# Substitutions in a helical minibinder against a putative cupin

The target, a putative cupin region from Bifidobacterium (possibly one domain of a larger protein): MDAIRMTSAHTALMEQFPIEKDAIERHSIIENPLVQNELVVLDAGQEIAEHASDQLVIVTLINGSIEFTVQDTVQYMHGGDVIYMVPGELHKVKAMEQSYMSLTKINAKAVDCLEDEEAEKEAKALEKEEADAGKCDGCGCGK

The starting design, a 63-residue minibinder: SSAFWAALYRQQYERYYQIYLNLLEELRENGPDPRTERVAKAVYFLAMIFYELYEEAEAEARQ

Predicted starting complex, target first:
């Protein structure tokens, strides 16, 4: 991801999802049976108490600085960093500055099955695009 | 606005796809690891969801 696009997206995030003083705001971005993704917006000093999930958890930091503790091991995240946790791993979060965090929860067993189905779906999509391009060659088909 | 969402989804797609590639490189360098393999599958799936959302938002922005 290039630096210019990151800067533009960060500015747009702050306009759409401003930091609320002394608060944590959660905004659902994806909600389906397999995946939940939230944009978590934290003012400096805000904390998410220690807990564990029964799902696979992926945390990425879009902007800011986070003290992330997993099973008593402390890690400091900065923009671009990623942490992932398997079910049952205890974790807690402290925002060291105003932060935008992407939080994803995915059913781990469903993930084990999805690769075959999604790979086949993607292969068919690519095959369809190639076929359509060939059929449209030199005639401007479609519209 | 559809343009805002298209940019957000595109950025998230690019981020998760890069994480996926990094995880594949870890598996190549360090050998098979079920934990890393599971996470790589999840990250790839997440990237593809964001790509679909990006395509939909992009199409709407062009209307």
């Amino acid at each position: 991801m290039d630096a210019i696009r990151m800067t533009s997206a960060h500015t747009a995030l702050m306009e759409q999802f401003p930091i609320e003083k002394d608060a944590i705001e959660r905004h659902s971005i994806i909600e389906n049976p397999l995946v939940q993704n939230e944009l978590v917006v934290l003012d400096a000093g805000q904390e998410i108490a220690e807990h564990a999930s029964d799902q696979l958890v992926i945390v990425t930091l879009i902007n800011g600085s986070i003290e992330f503790t997993v099973q008593d091991t402390v890690q400091y995240m900065h923009g671009g960093d990623v942490i992932y946790m398997v079910p049952g791993e205890l974790h807690k979060v402290k925002a060291m500055e105003q932060s935008y965090m992407s939080l994803t929860k995915i059913n781990a067993k469903a993930v084990d099955c999805l690769e075959d189905e999604e790979a086949e779906k993607e292969a068919k999509a690519l095959e369809k695009e190639e076929a359509d391009a060939g059929k449209c060659d030199g005639c401007g088909c479609g519209k | 606005s559809s343009a805002f969402w298209a940019a957000l989804y595109r950025q998230q797609y690019e981020r998760y796809y890069q994480i996926y590639l990094n995880l594949l490189e870890e598996l190549r360098e360090n050998g098979p690891d079920p934990r890393t393999e599971r996470v790589a599958k999840a990250v790839y799936f997440l990237a593809m969801i964001f790509y679909e959302l990006y395509e939909e938002a992009e199409a709407e922005a062009r209307q």

The site centred on target strands rich in nonpolar side chains, including I30, V35, L56, V82 and Y84, bordered by helices carrying residues such as F17, V111 and E115. The binder laid two helices across this surface. All structures and outcomes here were computed rather than measured, with effects on binding inferred from models of the complex.

## Trial 1: L8A and Q12R

In the binder's first helix, L8 had no consistent contact and Q12 only grazed target I62 and S102. The variant ranked far worse than the start and could not be placed reliably on the target. Either the shorter alanine or the long, charged arginine could have been responsible.

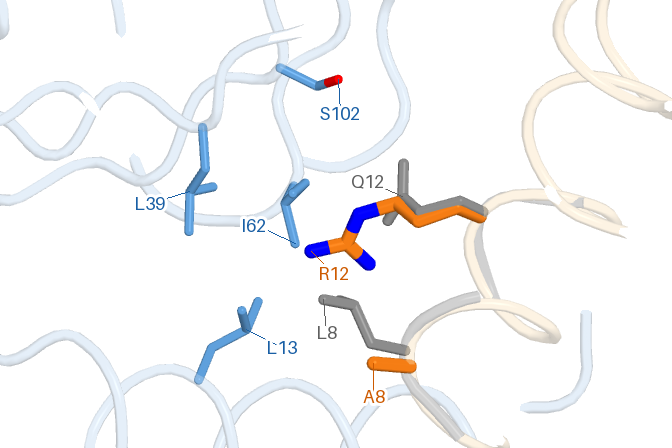
L8A and Q12R overlaid on the earlier design's pose near target L13, L39, I62 and S102, with old side chains gray, new ones orange and target residues blue. Dashes in these pictures mark polar contacts in a single prediction; a bond that most other predictions lack is treated as absent in the text.

## Trial 2: V43F

V43, in the binder's second helix, scarcely reached target I58. With phenylalanine the design ranked better and became the best design so far. The ring settled against target I58, V82 and Y84, and the binder shifted, trading several contacts elsewhere. It probably filled nonpolar space that valine had left open.

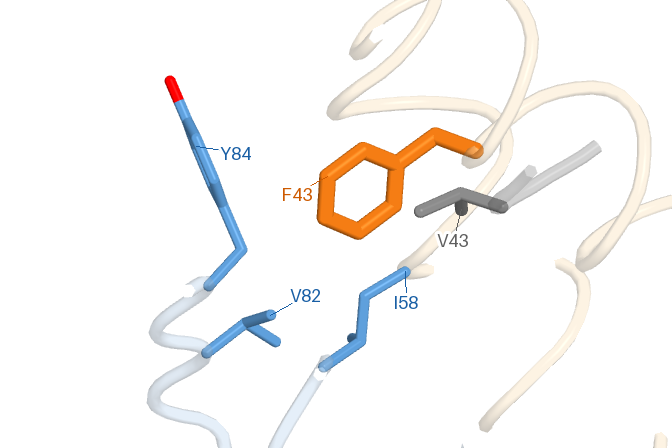
V43F with target I58, V82 and Y84.

## Trial 3: F45V

Binder F45, also in the second helix, rested against target I106 and L114. The ranking hardly moved, and F45 stayed. Valine touched target L34 instead, suggesting that a smaller nonpolar group could serve here.

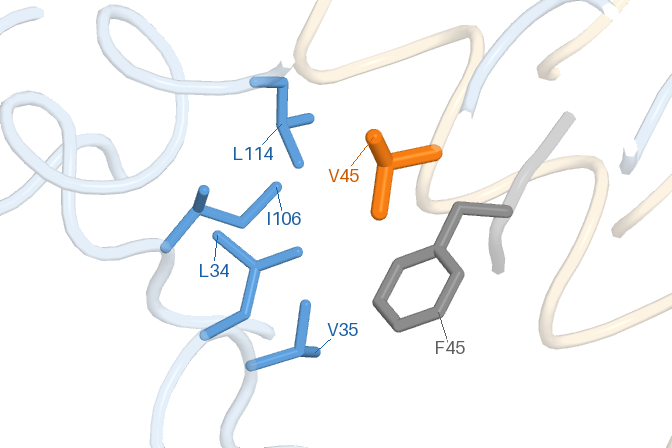
F45V with target L34, V35, I106 and L114.

## Trial 4: R15H and K41Q

Binder R15 hydrogen-bonded to the backbone of target G80 and touched V82, while binder K41 formed a salt bridge with target E115. The pair ranked far worse than the best design so far, yielding no dependable model of the complex. Losing two long, positive side chains may have removed polar anchors from both helices, but their separate effects were unknown.

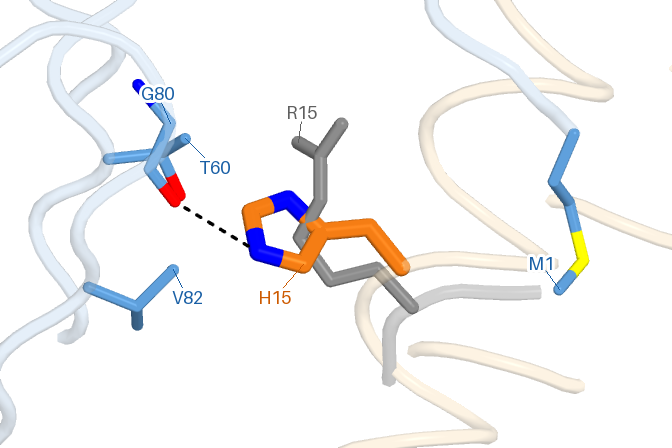
R15H with target M1, T60, G80 and V82.

## Trial 5: R38Y

R38, early in the binder's second helix, made a salt bridge with target D112. The tyrosine variant ranked far better and was carried forward. Its ring lay against target L56 and V111. Covering these nonpolar side chains was apparently worth more than an ion pair, for which water competes.

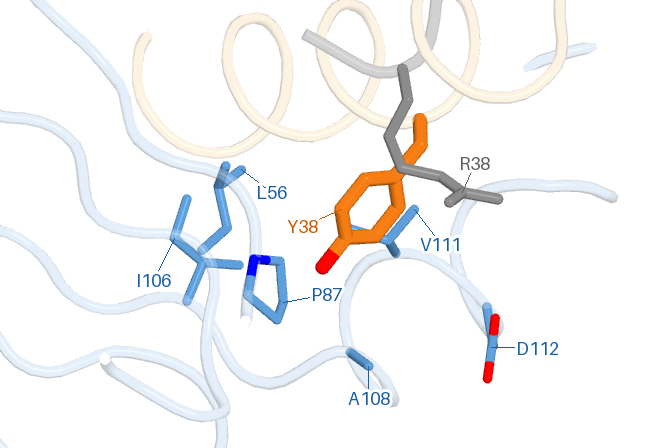
R38Y with target L56, P87, I106, A108, V111 and D112.

## Trial 6: Q12N and V39I

Binder Q12 now hydrogen-bonded to target S102, and binder V39 leaned on target Y84. Together the substitutions ranked far worse and were discarded. I39 added a contact with target V86, but N12 lost its partner, and the binder moved, pulling its W5 off target Q16. Asparagine may have been too short, or isoleucine too bulky.

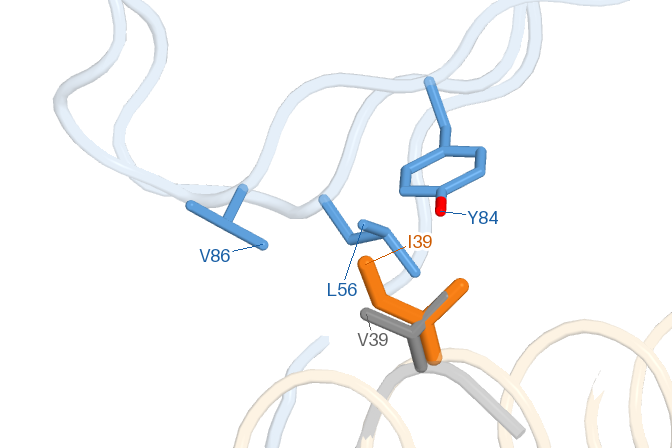
V39I with target L56, Y84 and V86.

## Trial 7: Y38L

Binder Y38 covered target L56 and V111. Leucine ranked about level with the best design so far, so tyrosine remained. L38 kept only the L56 contact, in a shifted pose. The earlier gain therefore seemed to reflect nonpolar bulk, or removal of arginine, more than any need for a ring.

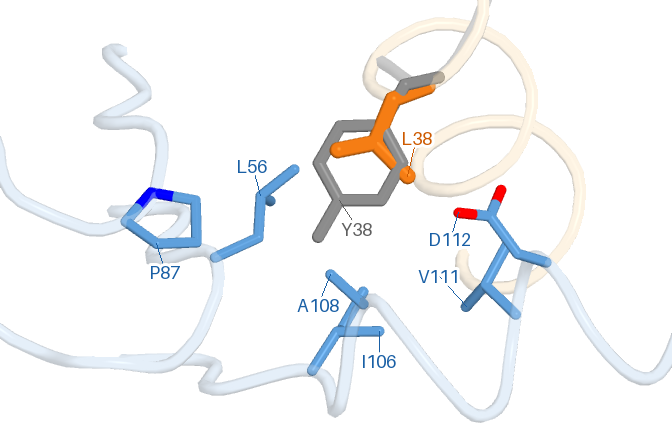
Y38L with target L56, P87, I106, A108, V111 and D112.

## Trial 8: Y16W and L21Y

In the first helix, binder Y16 hydrogen-bonded to target T60 and pressed against T60 and V82, whereas binder L21 had no regular partner. This variant ranked far worse. W16 touched target I58 and V82 but lost the hydrogen bond, and Y21 found no partner. The binder moved, and its W5 left target Q16 and F17. Tryptophan, larger and lacking the hydroxyl, was the likelier cause, though it was not tested alone.

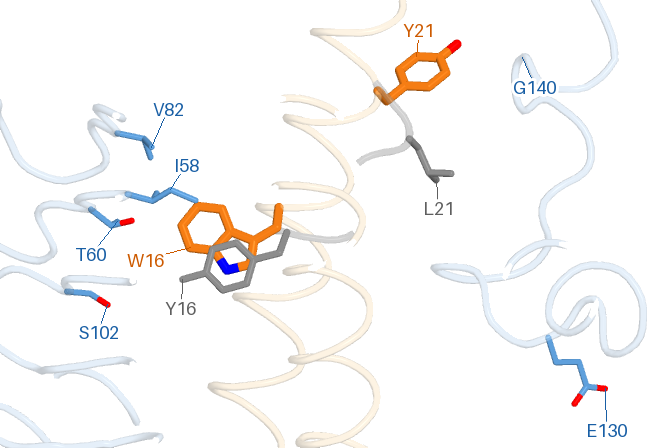
Y16W and L21Y with target I58, T60, V82, S102, E130 and G140.

## Trial 9: A7S and Y44R

Binder A7, in the first helix, made no lasting contact, and Y44, in the second, brushed target E118 and K121. The design ranked better, and both substitutions were kept. S7 stayed clear of the target, while R44 lay along target E118 and E122 and formed a salt bridge with E122. Binder Y17 also gained a hydrogen bond to target E122, and binder E52 a salt bridge with target K121. Better polar pairing with this acidic helix was a plausible explanation, although neither substitution was isolated.

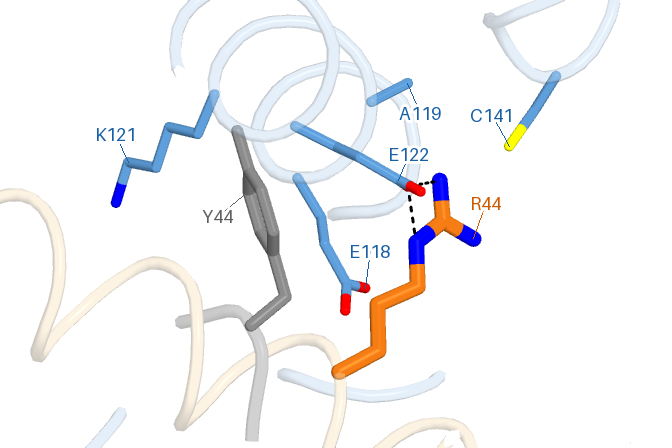
Y44R with target E118, A119, K121, E122 and C141.

## Trial 10: F50S

F50, in the binder's second helix, had only glancing contact with target N37 and S102. Serine ranked far worse and was dropped. It just reached target I30, and the binder repositioned, rearranging the contacts of its first helix. F50's few contacts did not explain so large a loss; its bulk may have supported the binder's own fold.

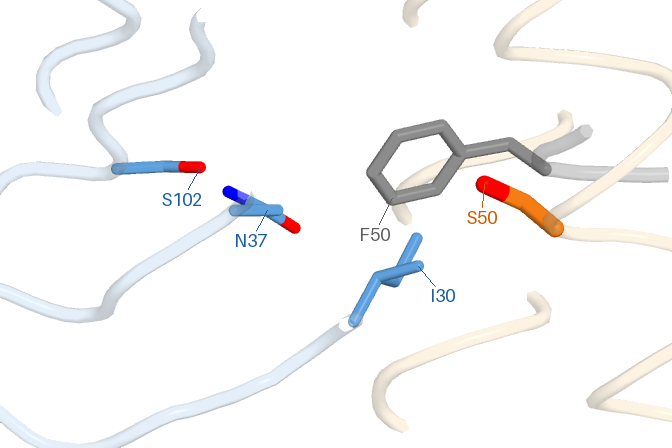
F50S with target I30, N37 and S102.

## Trial 11: Y16H and Y38L

Binder Y16 held target T60 and V82, and binder Y38 covered target L56, A108 and V111. The combination ranked far worse than the best design so far. H16 kept the hydrogen bond to T60 but lost the packing, and L38 lost V111. The binder's Q12 hydrogen bond and K41 salt bridge also disappeared. Since Y38L had been neutral in an earlier design, suspicion fell on histidine or on the pairing.

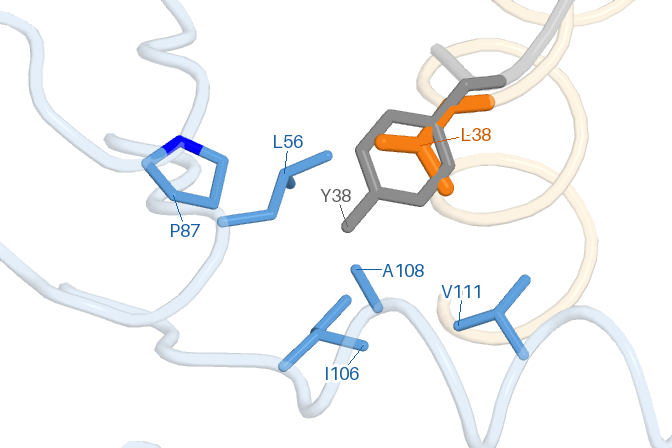
Y38L with target L56, P87, I106, A108 and V111.

## Trial 12: I19V

Binder I19, in the first helix, touched target V82. Shortening it left the ranking essentially unchanged, and isoleucine was retained. Valine lost the contact, but binder R15 picked up V82, perhaps compensating.

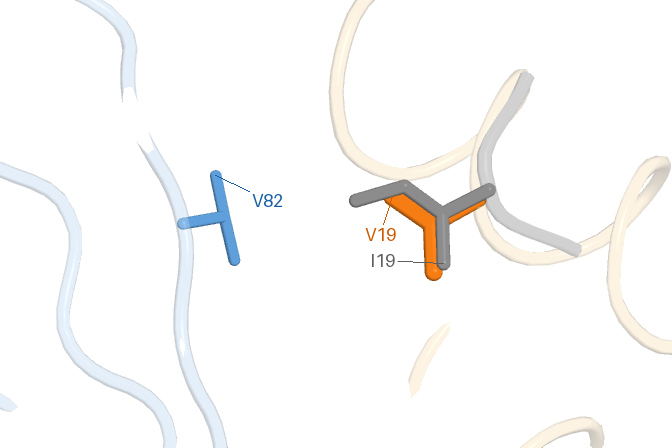
I19V with target V82.

## Trial 13: I49M

I49, in the binder's second helix, lay just within reach of target I30. Methionine ranked worse and was not adopted. It made fuller contact with target I30 and V35, so the contacts did not account for the result. One possibility was that its flexible chain fitted less well than branched isoleucine.

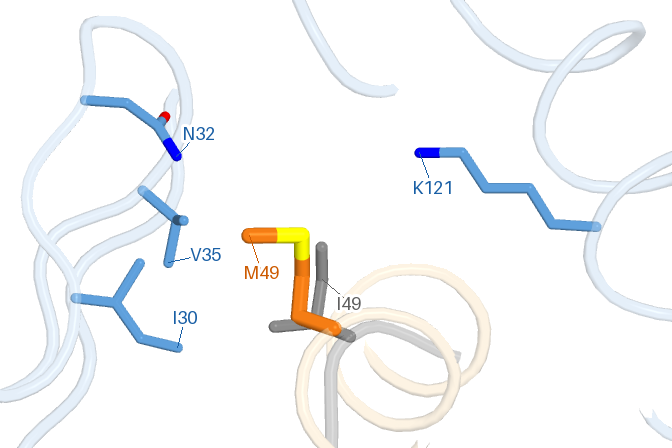
I49M with target I30, N32, V35 and K121.

## Trial 14: Y16H and I19V

Binder Y16 and I19 both touched target V82, with Y16 also bonded to target T60. Changing both gave a design that ranked worse. V19 still reached V82, but H16 only skimmed target I58 and T60, and binder W5 lost target Q16. With I19V neutral alone, the smaller, more polar histidine was the probable cause.

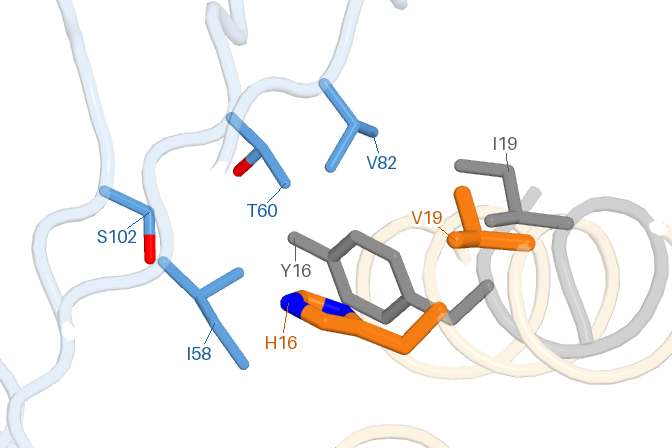
Y16H and I19V with target I58, T60, V82 and S102.

## Trial 15: F45V

In the best design so far, binder F45 now contacted target L34, V35, I106 and A110. Valine ranked about the same, as it had before, and was not kept. It touched only target L114, and the binder's Y17 hydrogen bond and K41 salt bridge were lost. The ring's many contacts evidently overstated its importance.

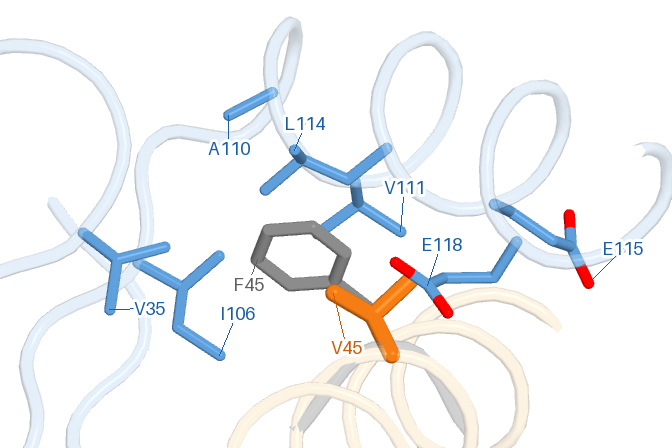
F45V with target V35, I106, A110, V111, L114, E115 and E118.

## Trial 16: R35E

R35, near the start of the binder's second helix, touched target V86 and formed a salt bridge with target E89. Reversing the charge made little difference to the ranking, so arginine stayed. Glutamate kept the V86 contact without the bridge, which suggested that this ion pair contributed little.

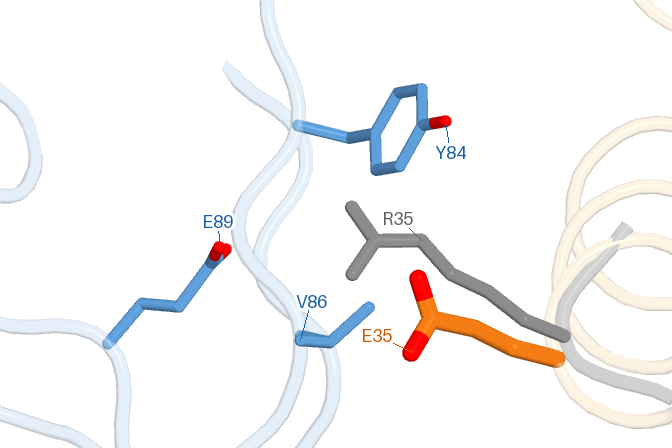
R35E with target Y84, V86 and E89.

## Trial 17: Y16H and I49M

Binder Y16 engaged target T60 and V82, while binder I49 lightly touched target I30. The double substitution ranked far worse. H16 made only faint contact with target I58 and T60, M49 met target V35, and the binder moved, separating its W5 from target Q16. I49M had already ranked worse alone, and histidine likely added to that cost.

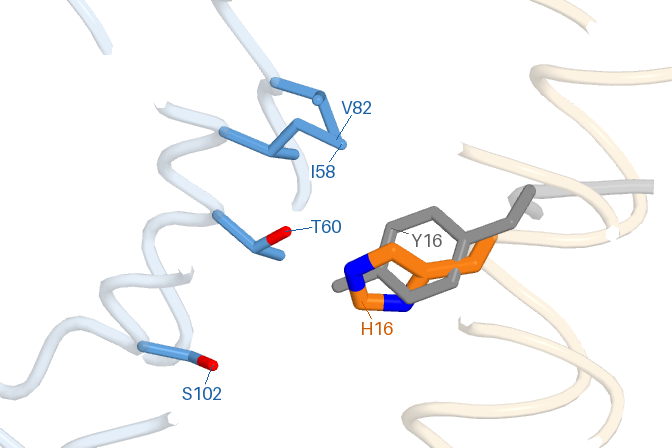
Y16H with target I58, T60, V82 and S102.

## Trial 18: R44H

Binder R44 ran alongside target E118 and formed a salt bridge with E122. Histidine ranked on a par with it, and R44 was retained. H44 still touched E118 and hydrogen-bonded to E122, so a polar partner for that glutamate appeared sufficient without a full positive charge.

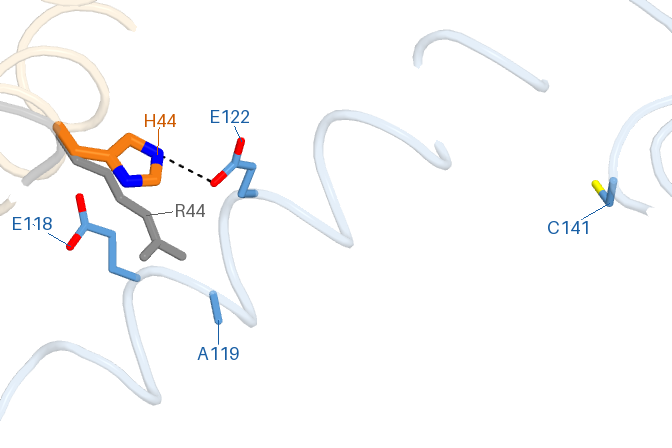
R44H with target E118, A119, E122 and C141.

## Trial 19: Y51V

Y51, late in the binder's second helix, had no persistent target contact. The valine variant ranked much the same and was set aside. V51 also stayed clear of the target. The polar links from binder Y17 and E52 vanished, implying that they were dispensable.

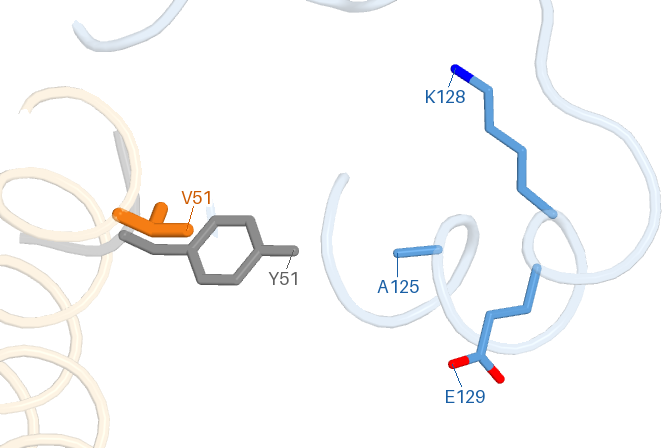
Y51V with target A125, K128 and E129.

## The final design

The best design overall came from trial 9 and carried A7S, R38Y, V43F and Y44R. It ranked far better than the start, and its interface was predicted with confidence.

Its sequence: SSAFWASLYRQQYERYYQIYLNLLEELRENGPDPRTEYVAKAFRFLAMIFYELYEEAEAEARQ

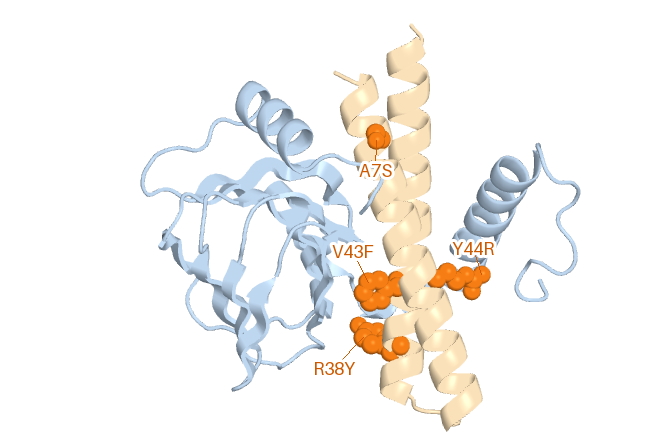
The whole final complex, with the target pale blue, the binder pale orange and side chains that differ from the start shown as orange spheres.

## What this target wants from a binder

The predictions favored nonpolar coverage of the target's strands. Binder position 43 did better with phenylalanine spanning target I58, V82 and Y84. Position 38, beside target L56, preferred tyrosine to arginine, and leucine did about as well as tyrosine when introduced alone.

On the first helix, they favored keeping binder Y16, which combined packing with a hydrogen bond to target T60. Every variant with histidine or tryptophan there lost ground, although each carried a second substitution. Several poorer designs also lost the contact between binder W5 and target Q16. At position 44, arginine or histidine suited target E122.

Binder positions 19, 35, 45 and 51 tolerated the replacements tried. The models argued against F50S and I49M, and against the pairs L8A with Q12R, Q12N with V39I, and R15H with K41Q, where the individual costs remained unresolved.